Side-chain swaps in a minibinder for a DUF4286 domain-containing protein

The surface covered by the binder consists of a stretch of β-sheet, its neighbouring loops and a flanking helical region on a DUF4286 domain-containing protein from Flavobacteriales. The binder, 83 residues long, meets it mainly through its first helix and third strand. Every structure and every effect on binding described here is predicted by computation, not measured.

Target sequence: MIIYNTTFFVDAAVEEEWLEWFQNEQITNYLEKKHFSEGRFAKVTSHEQDGTVSYAMQLFCENQEKLMQFRKDILPYLQTESLKKFGTKVLSFETEMLHIKDFGSN

Starting binder: MSEEEELEAEIRRAIRRLKRAMRAQGFDPETLKVSSVSINEDDFLVIELEGDGQSAVILLAAKTPLPIPKVEELLEVEEEEEE

This is the structural model for those sequences.
């Protein structure tokens, strides 16, 4: 199981517009072709950057082959749509992680 | 200023913002290298950066391709961290 983490660096001036668009349009596009089984989307609140807010999205992918197919077939479209609306006011950084363990209080 | 010089300045600004944001979140942007530079079907310049299980993409509205060594020079330029 791979965790595909995308961190979005959003210009504070467009945060509200981006957040509405991302939740209503982009998240659906990330999940539409079933490359990911689960996702979490959160605002990063521990950073103090002048004029920039950050969001993290963690998507769970079964194996590297499925992730590579997503990066080839889907990701370019998603990135182009973001550029069309927000340009460089929204930048992103991706990290691939190997999932080891879920745990909880139960 | 030529079209190429304007594009290079825009790329430098995007890289600087990306690197600053990465450092603020505890990532090391110095591990990133240019892996690809191309023009996509929508006439956007696509710069792909990769390193050690990390990646980033910078897209710009530009039709002028740049060679990878030129983009690598822009990536290696020391950034200003002052406001």
């Amino acid at each position: 199981m791979i965790i595909y983490n995308t961190t979005f660096f959003v210009d504070a001036a467009v945060e509200e517009e981006w957040l509405e668009w991302f939740q209503n349009e982009q998240i659906t596009n990330y999940l539409e072709k079933k490359h990911f089984s689960e996702g979490r989307f959160a605002k990063v609140t521990s950073h103090e950057q002048d004029g920039t807010v950050s969001y993290a999205m963690q998507l769970f992918c079964e194996n590297q082959e499925k992730l590579m197919q997503f990066r080839k077939d889907i990701l370019p479209y998603l990135q182009t749509e973001s550029l069309k609306k927000f340009g460089t006011k929204v930048l992103s950084f991706e990290t691939e992680m190997l999932h080891i363990k879920d745990f909880g209080s139960n | 200023m030529s079209e190429e010089e304007e594009l290079e300045a825009e790329i430098r600004r995007a890289i600087r913002r990306l690197k600053r944001a990465m450092r603020a979140q505890g990532f090391d942007p110095e591990t990133l290298k240019v892996s690809s530079v191309s023009i996509n079907e929508d006439d956007f310049l696509v710069i792909e950066l990769e390193g050690d299980g990390q990646s980033a993409v910078i897209l710009l509205a530009a039709k002028t391709p740049l060679p990878i060594p030129k983009v690598e020079e822009l990536l290696e330029v020391e950034e200003e961290e002052e406001e």

Each candidate is built on the best design so far, called the reference, and compared with it. All swaps are in the binder.

1. A61D/E78I changes Ala61 in the third strand and Glu78 in the second helix, neither of which has a steady contact with the target. The pair is predicted to be advantageous and becomes the reference. Asp61 only grazes target Leu83, and Ile78 makes no lasting contact. Elsewhere, binder Leu18 reaches target Leu91 and binder Gln25 bonds to the backbone of target His47, while some other contacts lapse. The benefit may be indirect and cannot be assigned to either swap.

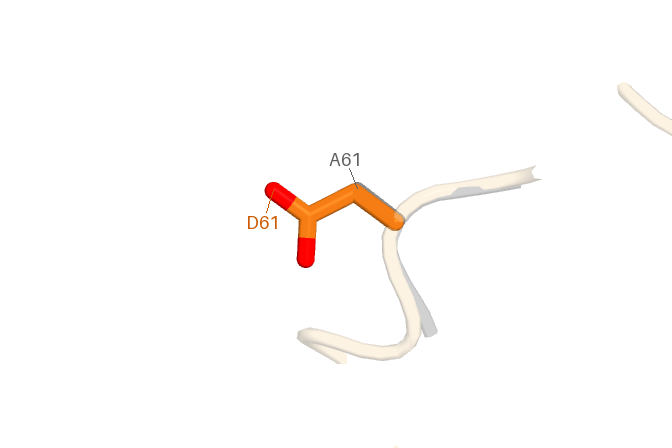
A61D, with the old side chain in gray and the new one in orange; target residues, blue in these close-ups, are too distant to appear here. The close-ups each come from a single predicted structure, whose polar contacts are dashed; some don't hold up in repeat predictions, and the text doesn't count them.

2. Q25V replaces a first-helix glutamine that lies against target Phe9 and hydrogen-bonds to target Ser54 and the His47 backbone. The swap is predicted to be neutral, so the reference stands. Valine keeps the Phe9 contact without the polar bonds, and the backbone of binder Ala24 now bonds to His47. The glutamine's hydrogen bonds appear dispensable.

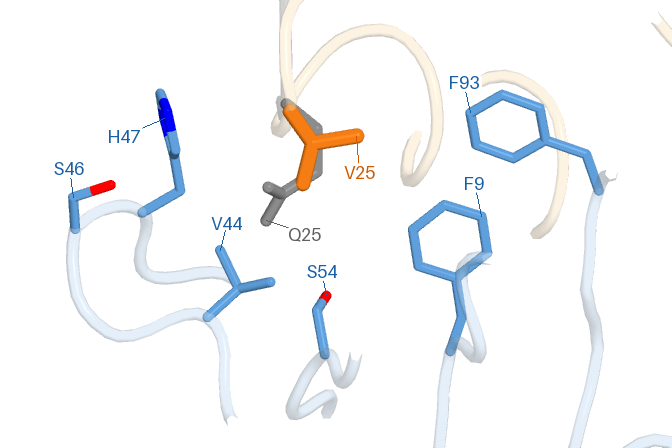
Q25V with target Phe9, His47, Ser54 and their neighbours.

3. F44H/V57T alters second-strand Phe44, which rests on target Thr80, Leu83 and Lys84, and third-strand Val57, which touches target Gln79. This candidate is expected to enhance affinity, and both swaps are carried forward. His44 retains only Leu83, while Thr57 keeps the Gln79 contact and adds a hydrogen bond to it. Threonine offers a hydroxyl within a valine-like shape, a plausible match for an amide partner, although the two swaps are not tested apart.

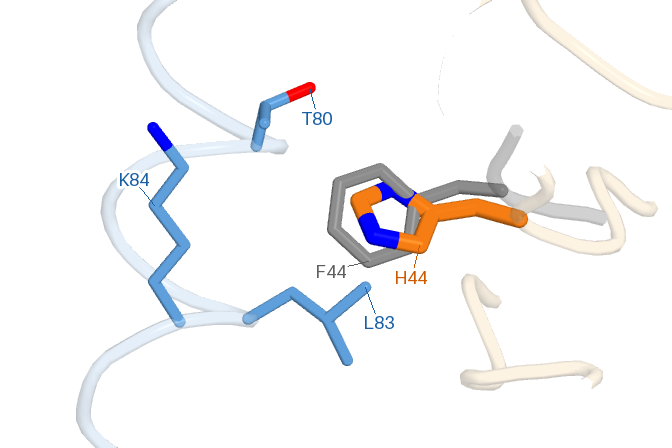
F44H with target Thr80, Leu83 and Lys84.

4. G53N puts a side chain on the loop glycine just before the third strand, whose backbone pairs with that of target Glu96. The change is predicted to be beneficial and joins the reference. Asn53 preserves the pairing and forms an additional hydrogen bond to the Glu96 backbone, and binder Gln54 settles against target Thr95. Asparagine adopts glycine-like turn conformations more readily than most residues, so it probably secures this end of the strand with little strain.

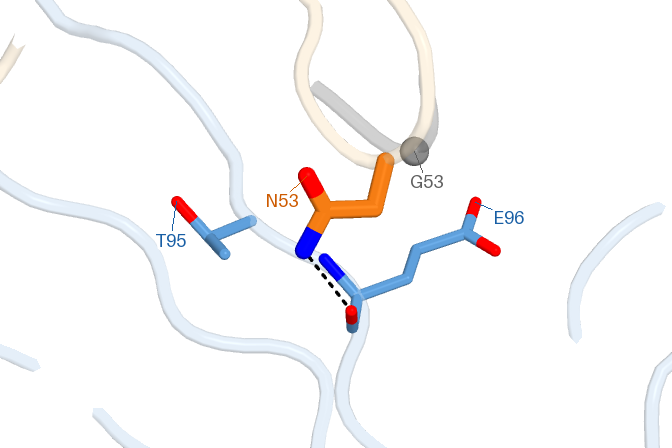
G53N with target Thr95 and Glu96.

5. A56L/T57Q enlarges adjacent third-strand residues: Ala56, which sits against target Phe93, and Thr57, which touches and hydrogen-bonds to target Gln79. The combination is predicted to be severely damaging and is discarded. The binder can no longer be placed on the target with confidence, so new contacts cannot be described. Longer side chains may crowd a closely fitted strand, but either swap, or both, could be responsible.

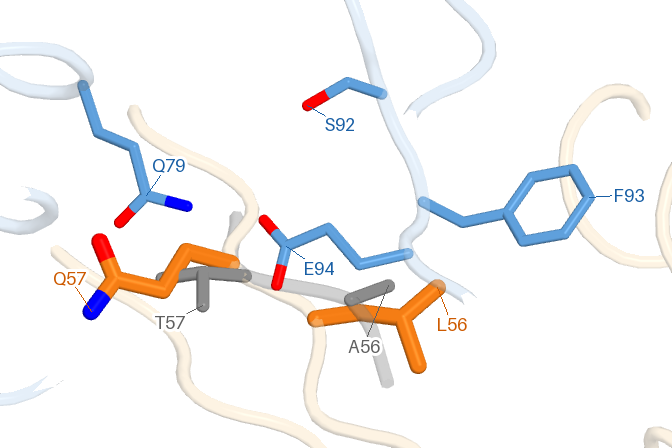
A56L/T57Q with target Gln79, Ser92, Phe93 and Glu94.

6. Q54F introduces an aromatic ring at the start of the third strand, where Gln54 contacts target Phe93 and Thr95. It is expected to reduce affinity, and the glutamine stays. Phe54 merely brushes target Phe93, Glu94 and Thr95, and binder Asn53 loses its hydrogen bonds to target Glu96, including the backbone pairing. Contacts gained elsewhere do not compensate. The rigid ring seems to fit poorly and loosen the end of the strand.

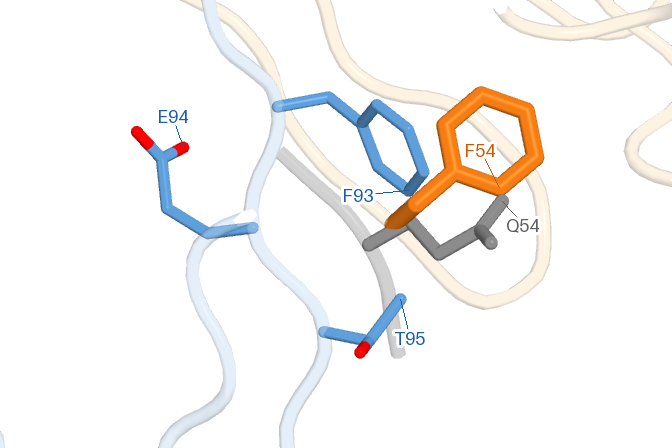
Q54F with target Phe93, Glu94 and Thr95.

7. F27Y/L59M modifies Phe27, a loop residue resting on target Phe93, and third-strand Leu59, which lies against target Gln79 and Leu83. These swaps are predicted to be tolerated but are not retained. Each new residue keeps its predecessor's partners, as suits conservative replacements. Binder Gln54 leaves target Thr95, and binder Asn53 gives up its extra bond to target Glu96, though their backbones remain paired.

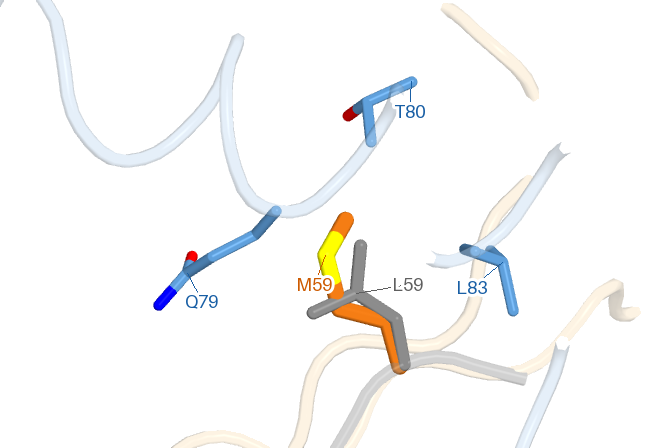
L59M with target Gln79, Thr80 and Leu83.

8. A14L/F27Y combines the same change to Phe27, the neighbour of target Phe93, with a swap at first-helix Ala14, which scarcely reaches target Thr88 and Leu91. No appreciable change in affinity is expected, and the reference is kept. Leu14 makes firmer contact with Thr88, and Tyr27 stays on Phe93. Several hydrogen bonds disappear, including that of binder Arg17 to the target Lys89 backbone, and these losses may offset the added packing.

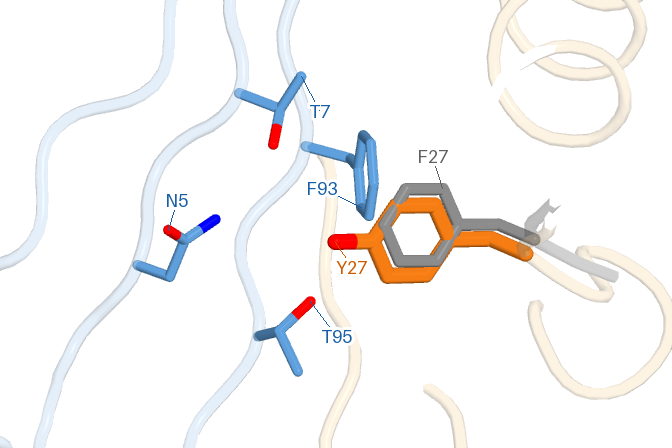
F27Y with target Asn5, Thr7, Phe93 and Thr95.

9. L60F changes a third-strand leucine that makes only glancing contact with target Leu83 and Thr88. The prediction is that the swap is helpful, and it enters the reference. Phe60 lies against Thr88, with no other change in contacts. The larger ring probably bridges a gap that leucine leaves open, burying more surface without disturbing its neighbours.

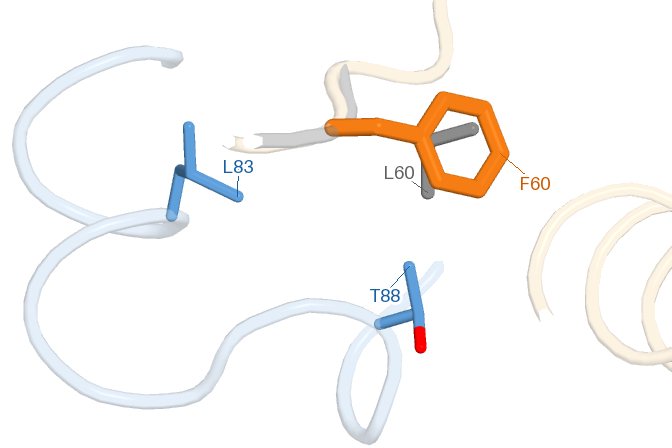
L60F with target Leu83 and Thr88.

10. R13D/L66V reverses the charge of first-helix Arg13 and shortens loop residue Leu66, neither in steady contact with the target. The pair is predicted to be harmless, and the reference is unchanged. Both positions remain out of contact. Binder Arg17 trades its hydrogen bond to the target Lys89 backbone for one to target Thr88, and a salt bridge between binder Glu50 and target Arg71 is lost, with no evident net effect.

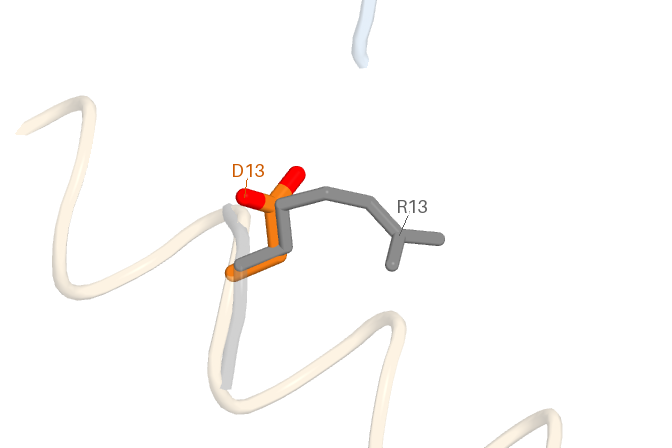
R13D, with no target residue near enough to be drawn.

11. R13D/A21G again replaces the non-contacting Arg13 and also removes the methyl group of first-helix Ala21, which touches target Phe9. This combination is predicted to be advantageous and becomes the reference. Gly21 only skims target Phe9 and Gln49, binder Arg17 again switches to target Thr88, and binder Leu18 loses target Leu91. Comparison with candidate 10 hints at a role for Gly21 without isolating it. The contacts do not explain the gain, especially as glycine usually destabilizes a helix.

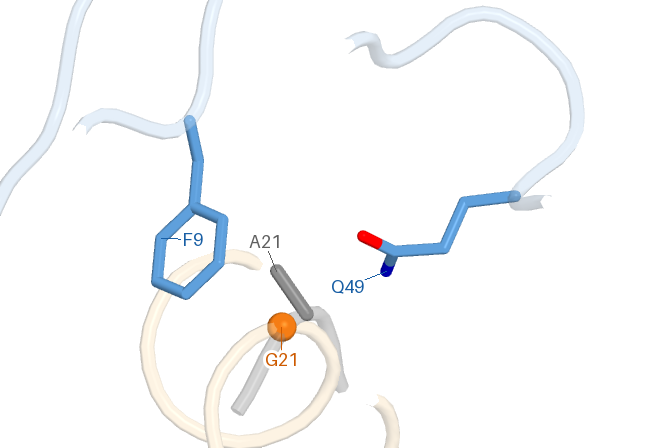
A21G with target Phe9 and Gln49.

12. F27Y/S35A adds a hydroxyl to Phe27, still resting on target Phe93, and removes one from first-strand Ser35, which has no steady target contact. The candidate is predicted to be deleterious and is set aside. Tyr27 now reaches target Thr95 as well, and Ala35 remains out of contact. Binder Asn53 loses all its bonding to target Glu96, and binder Gln54 its hydrogen bond to Thr95, which may account for the decline. Since F27Y is tolerated in candidates 7 and 8, the cause could be S35A, the pairing or the altered reference.

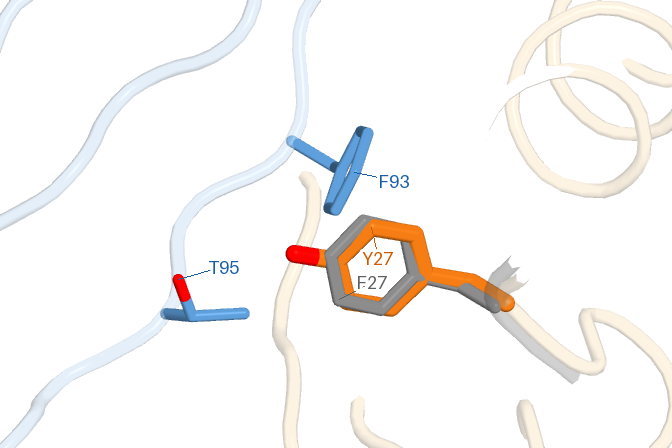
F27Y with target Phe93 and Thr95.

13. Q25V is now applied to a reference in which Gln25 touches target Phe9 but has no steady hydrogen bonds. The swap is predicted to be neutral and is not adopted. Val25 contacts both Phe9 and Phe93 of the target, while binder Gln54 loses its bond to target Thr95. As in candidate 2, either side chain seems able to cover Phe9 adequately.

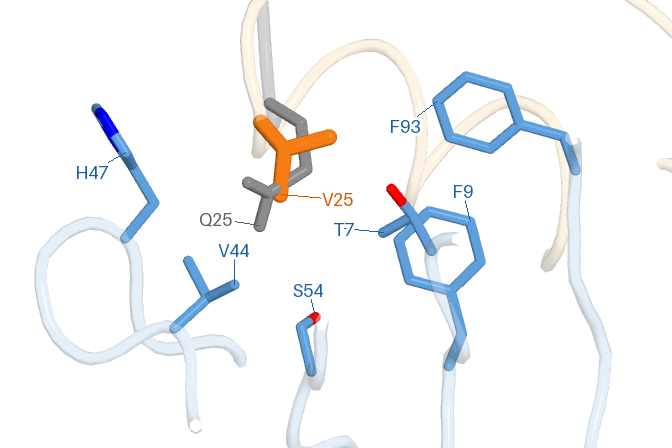
Q25V with target Phe9, Phe93 and surrounding residues.

14. A24S gives a hydroxyl to first-helix Ala24, which lies against target Gln49. This is predicted to be harmless, leaving the reference as it is. Ser24 keeps the same contact and forms no hydrogen bond. A polar group placed near a polar partner apparently gains little unless the geometry lets them bond.

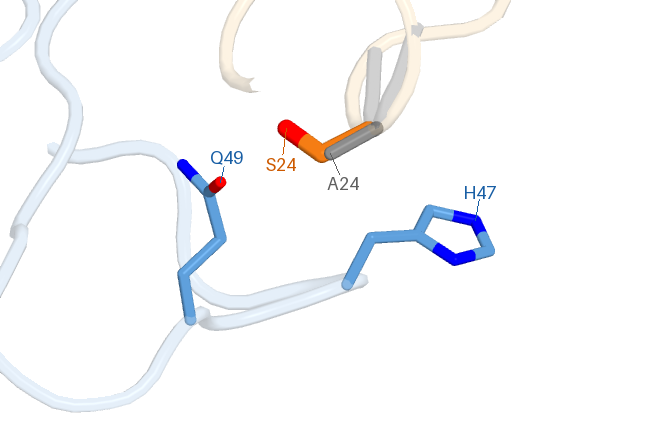
A24S with target His47 and Gln49.

15. G21Y/S55I enlarges Gly21, which hardly touches target Phe9 and Gln49, and replaces third-strand Ser55, which bonds to target Glu94 through both backbone and side chain. Together they are expected to reduce affinity, and neither is kept. Tyr21 contacts target Phe9, Gln49, Thr52 and Leu91 and hydrogen-bonds to Thr52. Ile55, however, retains only the backbone bond, and binder Asn53 and Gln54 lose their bonds to target Glu96 and Thr95. Weaker attachment along the strand probably outweighs the new packing, whichever swap causes it.

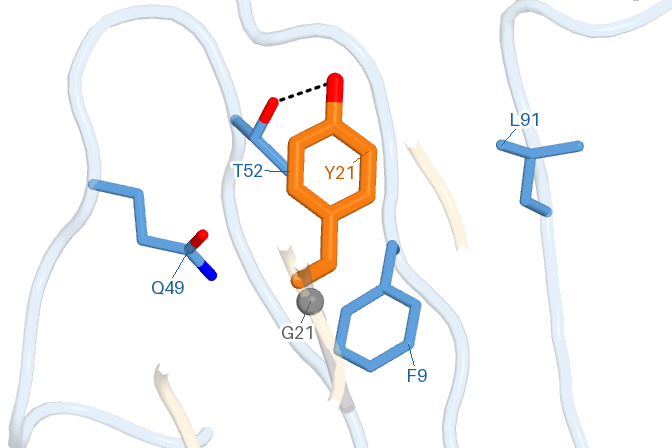
G21Y with target Phe9, Gln49, Thr52 and Leu91.

16. L18F/A24V enlarges two first-helix residues, Leu18 against target Phe9 and Ala24 against target Gln49. The candidate is predicted to be tolerated, and the reference holds. Phe18 spreads across target Phe9, Leu91 and Phe93, Val24 shifts to target Glu48, and binder Arg20 forms a salt bridge with target Asp50. Why this broader interface brings no advantage is not apparent from the contacts.

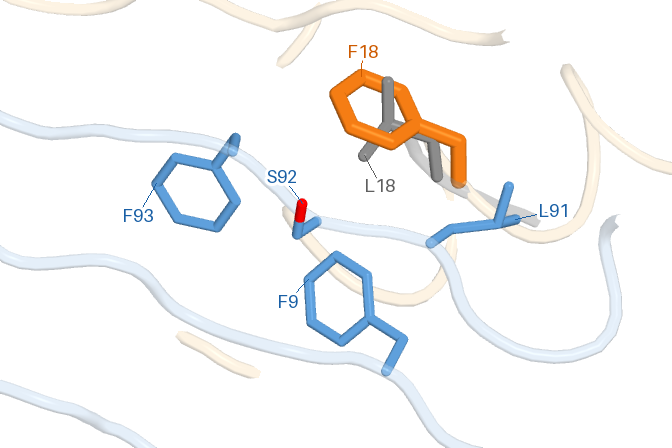
L18F with target Phe9, Leu91, Ser92 and Phe93.

17. Q54R replaces the third-strand glutamine that touches and hydrogen-bonds to target Thr95. The swap is predicted to be neutral and is not carried forward. Arg54 loses that bond but lies against both Phe93 and Thr95 of the target, and the pairing of binder Asn53 with target Glu96 survives. Set beside candidate 6, this suggests that the position accommodates a flexible polar chain more easily than a rigid ring.

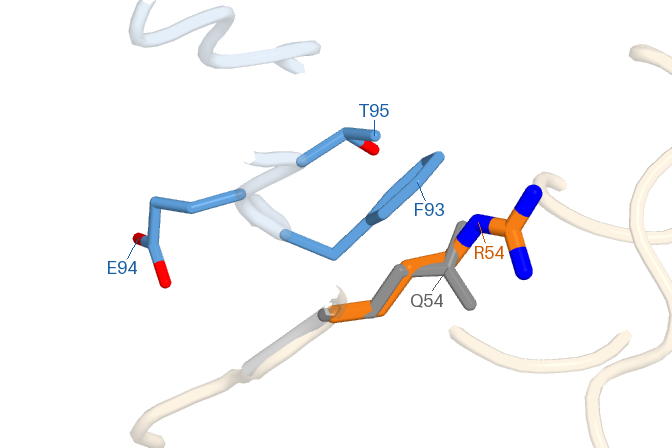
Q54R with target Phe93, Glu94 and Thr95.

The best design is candidate 11, which accumulates R13D/A21G/F44H/G53N/V57T/L60F/A61D/E78I. It is predicted to be a large improvement on the starting binder, and its interface is modelled with confidence.

Final binder: MSEEEELEAEIRDAIRRLKRGMRAQGFDPETLKVSSVSINEDDHLVIELEGDNQSATILFDAKTPLPIPKVEELLEVIEEEEE

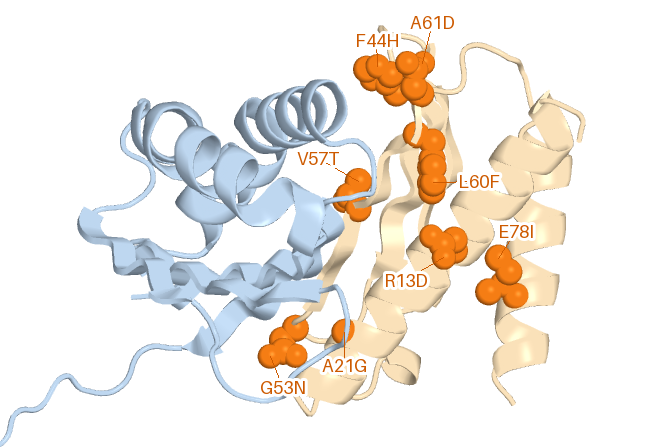
The final complex, with the target in pale blue, the binder in pale orange and side chains that differ from the start as orange spheres.

Against this target, the predictions favor a binder strand that stays paired with the backbone of target Glu94 and Glu96. Asparagine at binder position 53 reinforces that pairing, serine at 55 bonds to Glu94, and glutamine or arginine suits 54. Further along, the favored design has a small alanine at 56 against target Phe93, threonine at 57 for target Gln79, and phenylalanine at 60 over target Thr88. Target Leu83 is covered by histidine at binder position 44 and leucine at 59, where methionine also serves.

On the other side, target Phe9 and Phe93 take mostly nonpolar cover from binder Leu18, Met22, Gln25 and Phe27, while binder Arg17 lies on target Leu91 and bonds to Thr88. Extra bulk at binder positions 14, 18 and 24 brings no predicted gain in the combinations tried. The predictions argue against phenylalanine at 54, the pairs F27Y/S35A and G21Y/S55I, and above all enlarging 56 and 57 together. Every modelled setback that still yields a clear complex loses the backbone pairing with target Glu96, so preserving it appears more valuable than adding contacts elsewhere.